The target was a NifU family protein from Actinomycetes, possibly a single domain of it.

Target sequence: MSEHEAEINEVVGAMNELVARDGGKVSVLGYEEAAARLQLDYDTGRNAECETCLITPDTLRDFVKEGLRSRGVAVADVVVHPS

Starting nanobody, numbered sequentially: QVQLQESGGGLVQAGGSLRLSCAASGNTISIVDMGWYRQAPGKERELVASIAINGRPEYADSVKGRFTISRDNAKNTVYLQMNSLKPEDTAVYYCAAIDVFKSKELDMAEENISYWGQGTQVTVSS

Modelled complex:
Amino acid sequence: MSEHEAEINEVVGAMNELVARDGGKVSVLGYEEAAARLQLDYDTGRNAECETCLITPDTLRDFVKEGLRSRGVAVADVVVHPS
Amino acid sequence: QVQLQESGGGLVQAGGSLRLSCAASGNTISIVDMGWYRQAPGKERELVASIAINGRPEYADSVKGRFTISRDNAKNTVYLQMNSLKPEDTAVYYCAAIDVFKSKELDMAEENISYWGQGTQVTVSS
């Protein structure tokens, strides 16, 4: 998990501040350097009862890809595992 | 890279209503919170209303019950419905937005705002 670690941590940190408002948490499961694939866990927390109040896994994926792109990191994929 | 364009300002008599709109254009994918500030002559700019990406609104005490903020995420547009207007509401109204990756904190405090509109004048005559 060494390539792009700082950028990934910054983007995931921003996601945690965002989702924490709704009780959620984002964790890095790993980064596959050869595939350029970032694996994330997304616990939506106690706000799962209000679907319109949630940031969906697909939306989280899009936010993370954009955050990495703006930091000069182009990943092939971001996989968000809901828990 | 993001432009915020306000519309809907103008002159109205006390007790009247106006609806402000703010459309965001450009690279808007990271915009999370939007809202409205206002500044009257000789006063500090103050937060009037904000709305989070999940649709949860917040209001200044001075406008609660009279103003309603809403958001159309498909159009990247935020609206402020202003009812029961008072002369004290006279101000330039500014659209404000937070980019999740540019702000230190995700609250609508002035220092955290990533993008500002140019402002639209609201004048409430007695």

All structures and binding effects described here came from computation rather than measurement.

Step 1 combined A52I and F101K, and the variant was far inferior to the starting baseline by the score. No reliable pose emerged. The binder's Ala52 (CDR2) had only grazed target Arg21, whereas its Phe101 (CDR3) had rested against the target's helical residues Val11, Ala14, Met15, Phe63 and Gly67. Charged lysine probably suited that nonpolar patch poorly.

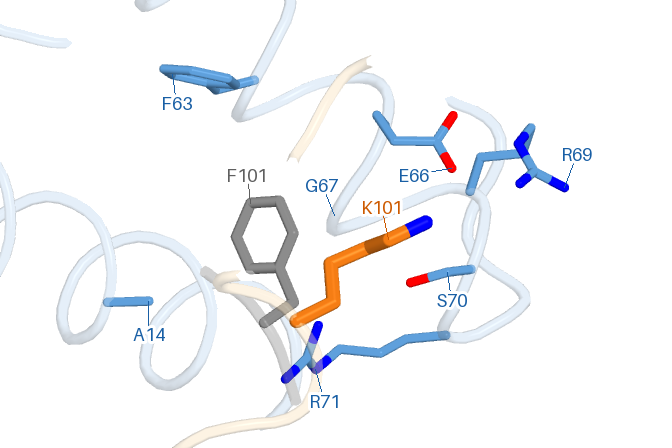
F101K laid onto the earlier pose, with the old side chain gray, the new one orange, and target residues including Ala14, Phe63 and Gly67 blue. In every panel, a dashed line is a polar contact in that particular model; the description keeps to bonds found in a majority of the models.

In step 2, I29V with I53L was predicted to be neutral and was not retained. Valine in CDR1 kept the contact with target Glu66. Leucine in CDR2 still met target Phe63 but no longer reached Ile55, so these conservative hydrophobic exchanges altered little.

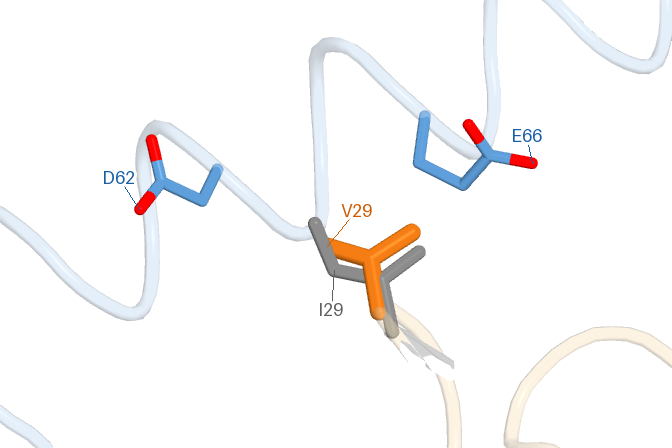
I29V beside target Asp62 and Glu66.

V32K and N54L, in step 3, underperformed severely in silico and could not be placed with confidence. The binder's Val32 (CDR1) had lain against target Leu18 and Phe63, an unlikely home for a charge. Its Asn54 (CDR2) had touched target Cys53 and hydrogen-bonded to Asp22, a bond that a leucine side chain cannot make.

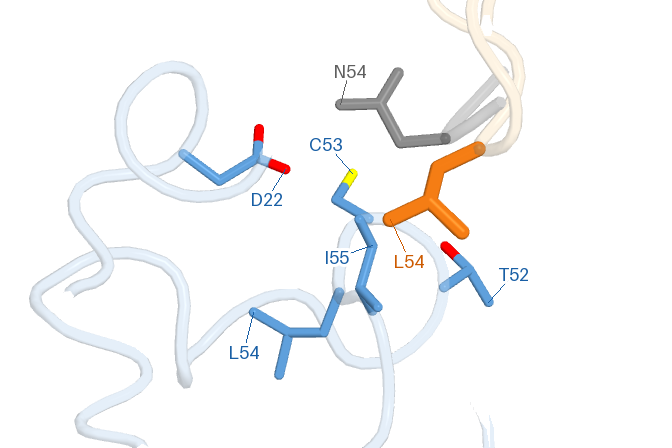
N54L laid onto the earlier pose, near target Asp22, Cys53 and Leu54.

Step 4 paired V100I with F101L and was predicted to be highly damaging, with an uncertain pose. The binder's Val100 (CDR3) had contacted target Met15 and Leu18. Both replacements were hydrophobic, suggesting that shape also mattered, whether through added bulk at position 100 or the missing ring at 101.

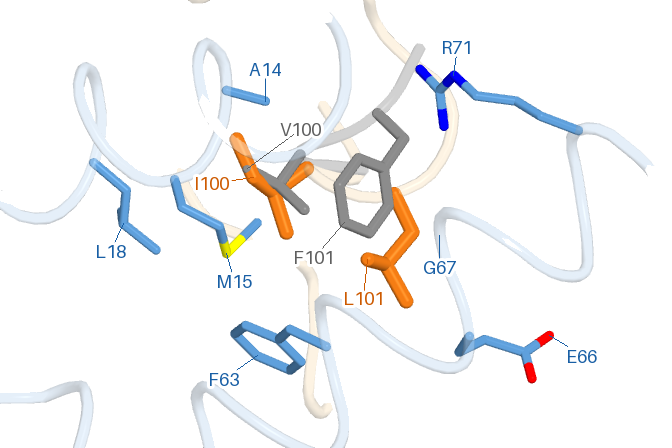
V100I and F101L among target Ala14, Met15, Leu18 and Phe63.

With V100N and L106E, step 5 fell far below the baseline by the score, and no dependable complex was modelled. The binder's Leu106 (CDR3) had leaned on target Glu17 and Leu18. The mutations made two nonpolar contact residues polar, and glutamate may also have been repelled by Glu17.

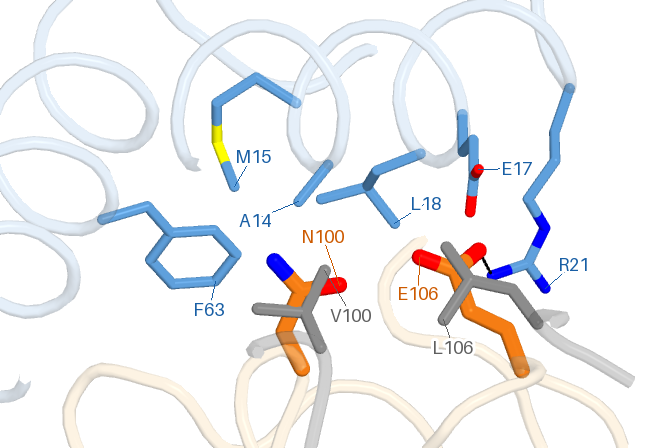
V100N and L106E near target Met15, Glu17, Leu18 and Arg21.

Step 6 tested V100I with F101R, which greatly underperformed in silico and left the pose unresolved. Like lysine, arginine probably matched the nonpolar site of the binder's Phe101 badly, although the accompanying isoleucine could have contributed.

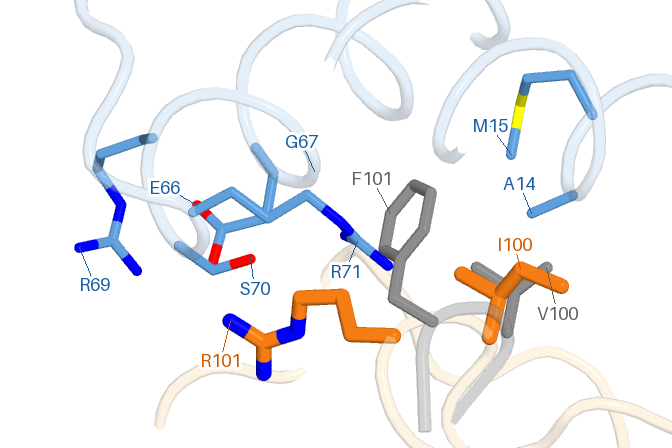
V100I and F101R laid onto the earlier pose, near target Ala14, Met15 and Gly67.

For step 7, N54H and V100L proved inferior by the score. Histidine kept the contact with target Cys53 but lacked the hydrogen bond to Asp22. Leucine retained target Leu18 while exchanging Met15 for Ala14 and Phe63. Either change could have accounted for the decline.

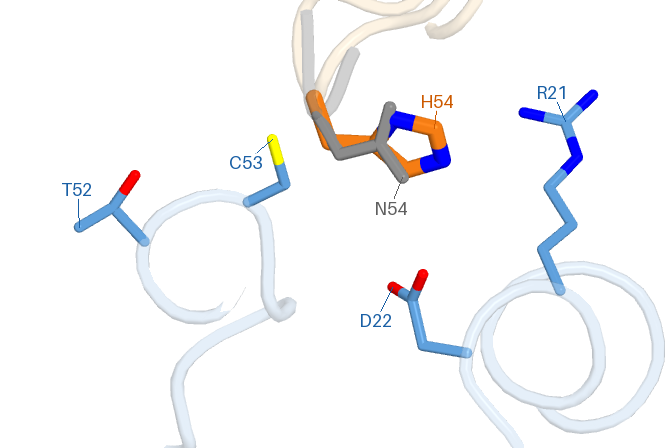
N54H near target Arg21, Asp22, Thr52 and Cys53.

V100Y and L106W followed in step 8 and were predicted to be very damaging. No trustworthy pose was obtained. Large rings plausibly crowded the target helix bearing Met15, Glu17 and Leu18, where valine and leucine had fitted.

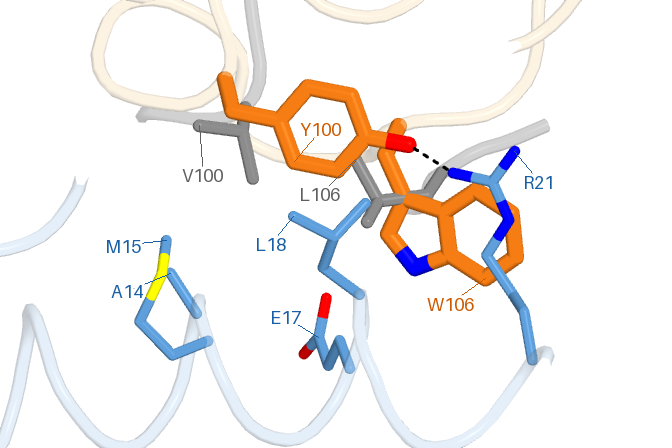
V100Y and L106W beside target Met15, Glu17 and Leu18.

Step 9 introduced I29A and V32I, which outperformed the starting design in silico and became the baseline. Alanine still touched target Glu66 and isoleucine still met Leu18 and Phe63, while the binder's Asn27 lost its hydrogen bond to Glu66. The extra carbon at position 32 may have filled the hydrophobic site better, but the contacts did not establish a cause.

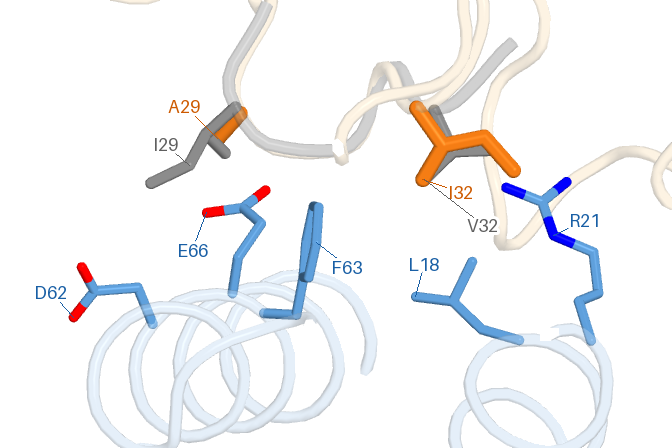
I29A and V32I with target Leu18, Phe63 and Glu66.

In step 10, T28I plus N54W was predicted to be damaging. Binder position 28 (CDR1) made no persistent contact before or after. Tryptophan spread across target Leu18, Arg21, Cys53 and Ile55, but target Asp22 lost both its hydrogen bond to position 54 and its salt bridge with the binder's Arg56. The wider contact apparently did not make up for these polar losses.

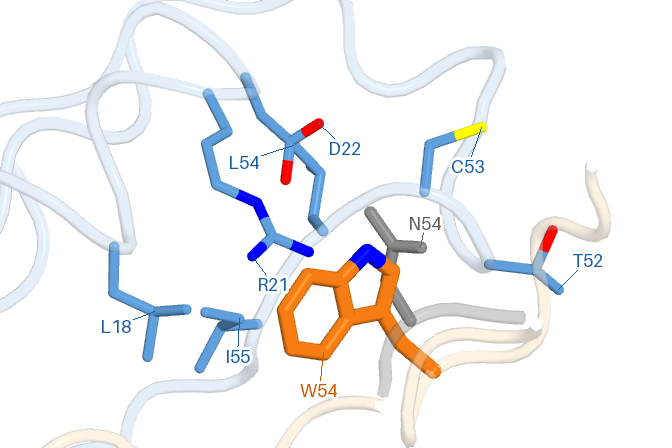
N54W among target Leu18, Arg21, Asp22, Cys53 and Ile55.

D33G and K104Y made the step 11 variant markedly inferior by the score. Glycine removed the salt bridge from the binder's Asp33 (CDR1) to target Arg21, while position 104 (CDR3) only brushed target Glu17 as either residue. The binder's Asn54 and Arg56 lost their bonds to Asp22, and its Val100 traded Met15 for Phe63. New contacts from binder Asn27 to Glu66 and Asn54 to target Leu54 seemingly could not offset the disrupted polar network.

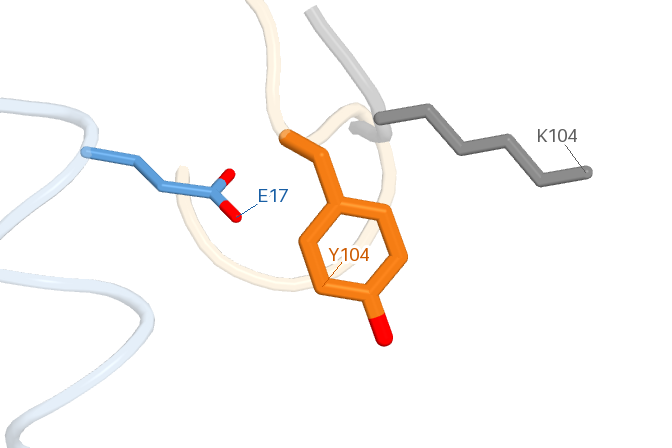
K104Y near target Glu17, with the old binder laid onto the new pose.

Step 12, comprising I32Q and K104W, underperformed badly in silico and yielded no credible pose. Glutamine put a polar amide where isoleucine had met target Leu18 and Phe63, a likely mismatch. Tryptophan at the peripheral position 104 could not be excluded as a cause.

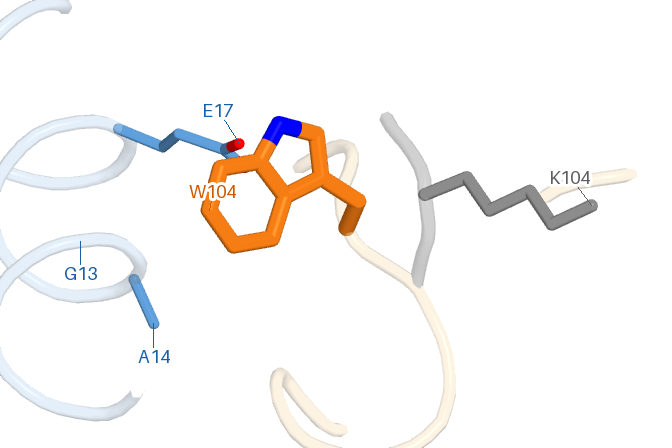
K104W laid onto the earlier pose, beside target Gly13, Ala14 and Glu17.

N54H and F101Y, in step 13, were predicted to be advantageous and were carried forward. Tyrosine preserved the contacts with target Val11, Ala14, Met15 and Gly67, and hydrogen-bonded to the backbone of Phe63 in place of the earlier nonpolar contact. Histidine gave up the bond to Asp22 but lay along target Cys53, Leu54, Ile55 and Thr59, hydrogen-bonding to the last. Its narrower contact in step 7 suggested that its fit depended on the surrounding mutations.

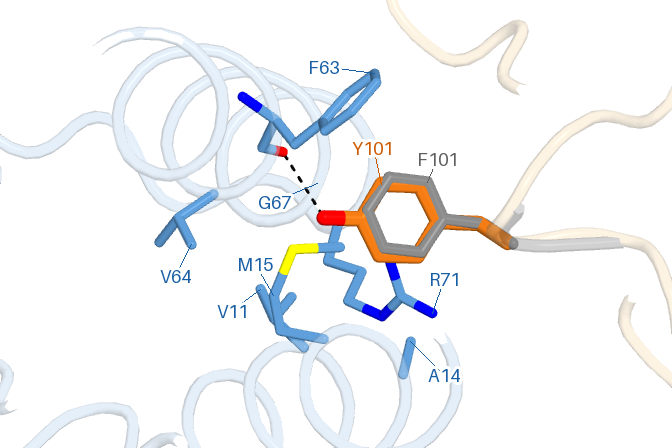
F101Y among target Val11, Ala14, Met15, Phe63 and Gly67.

Step 14 applied H54W and L106Y, with a result far inferior to the baseline by the score. The pose shifted. Tryptophan left the target's Cys53 loop for the patch that binder Tyr101 had occupied, including Val11, Ala14, Met15 and Gly67. Position 106 moved to target Phe63, abandoning Glu17, Leu18 and a backbone hydrogen bond to Arg21. The larger rings were perhaps incompatible with the earlier orientation.

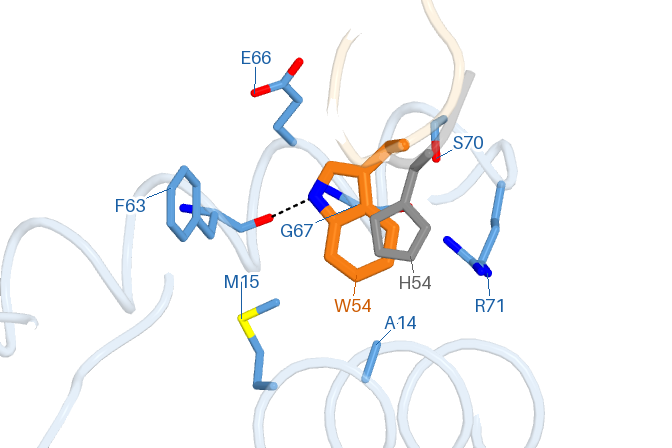
H54W near target Ala14, Met15, Phe63 and Gly67, with the old binder laid onto the new pose.

In step 15, A29I and D33Y were predicted to be tolerated, leaving the baseline unchanged. Isoleucine still touched target Glu66. Tyrosine replaced the salt bridge to Arg21 with a hydrogen bond and reached target Leu54. The binder's His54 traded target Cys53 for Thr56, and its Arg56 bonded to the backbone of target Thr52 but approached the like-charged Arg46. Binder Val100 and Leu106 lost Leu18 and Glu17, respectively. Gains and losses appeared to cancel.

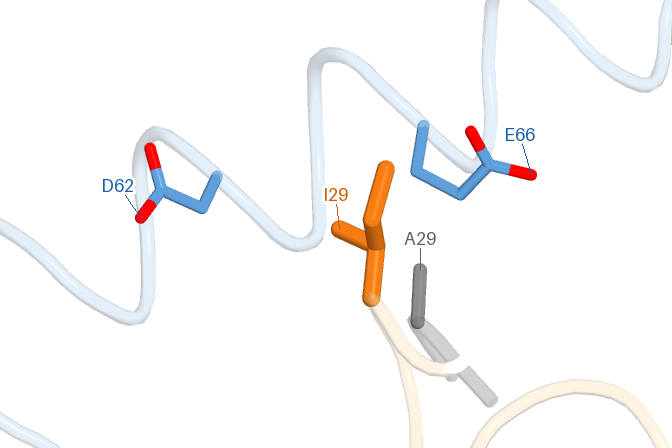
A29I beside target Asp62 and Glu66.

Step 16 brought A52D and S114A, which outperformed the baseline in silico and were kept. Aspartate, like alanine, only skimmed target Arg21, and position 114 (CDR3) had no lasting target contact as either residue. Elsewhere, the binder's His54 gained contact and a hydrogen bond with Asp22, and its Val100 reached Phe63. The benefit may have been indirect or partly electrostatic, given the nearby arginine.

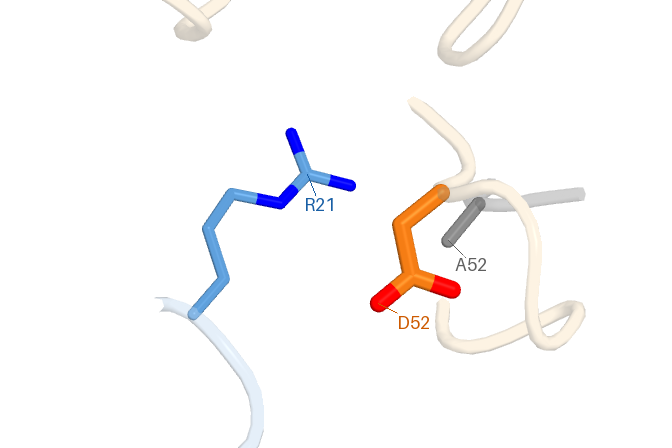
A52D near target Arg21.

This variant was the best overall, far superior to the start by the score, and its interface was modelled with confidence. It carried I29A, V32I, A52D, N54H, F101Y and S114A.

Final sequence: QVQLQESGGGLVQAGGSLRLSCAASGNTASIIDMGWYRQAPGKERELVASIDIHGRPEYADSVKGRFTISRDNAKNTVYLQMNSLKPEDTAVYYCAAIDVYKSKELDMAEENIAYWGQGTQVTVSS

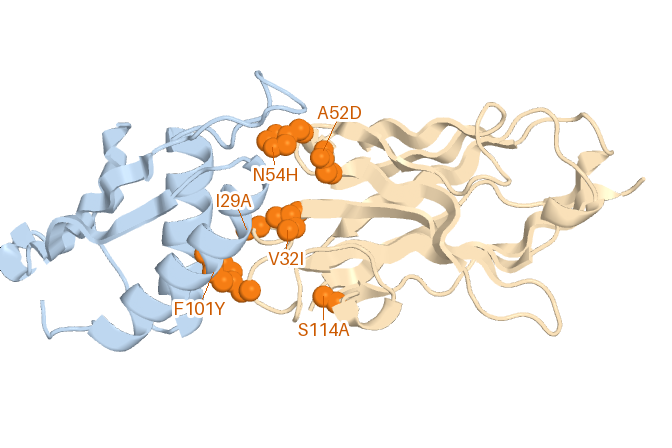
The final complex, with the target pale blue, the binder pale orange and the side chains that differ from the start as orange spheres.

Because mutations came in pairs, preferences at single positions remained inferences. The predictions favored a hydrophobic center against target Met15, Leu18 and Phe63, built from binder Ile32 and Val100 and flanked by Ile53 and Leu106. At binder position 101 they favored an aromatic ring over target Val11, Ala14, Met15 and Gly67, with tyrosine also able to bond to the Phe63 backbone.

Around this center, the favored design had polar partners: binder Asp33 for target Arg21 (tyrosine was tolerated), His54 for Asp22 and the Cys53 loop, and Asn27 for Glu66. Binder Arg56 lay against target Cys50 and Cys53, while position 29 accepted small or branched nonpolar residues. The predictions disfavored variants with charged or polar aliphatic side chains at 32, 100, 101 or 106, leucine at 101, larger residues at 100, bulky rings at 106, tryptophan at 54, or glycine at 33.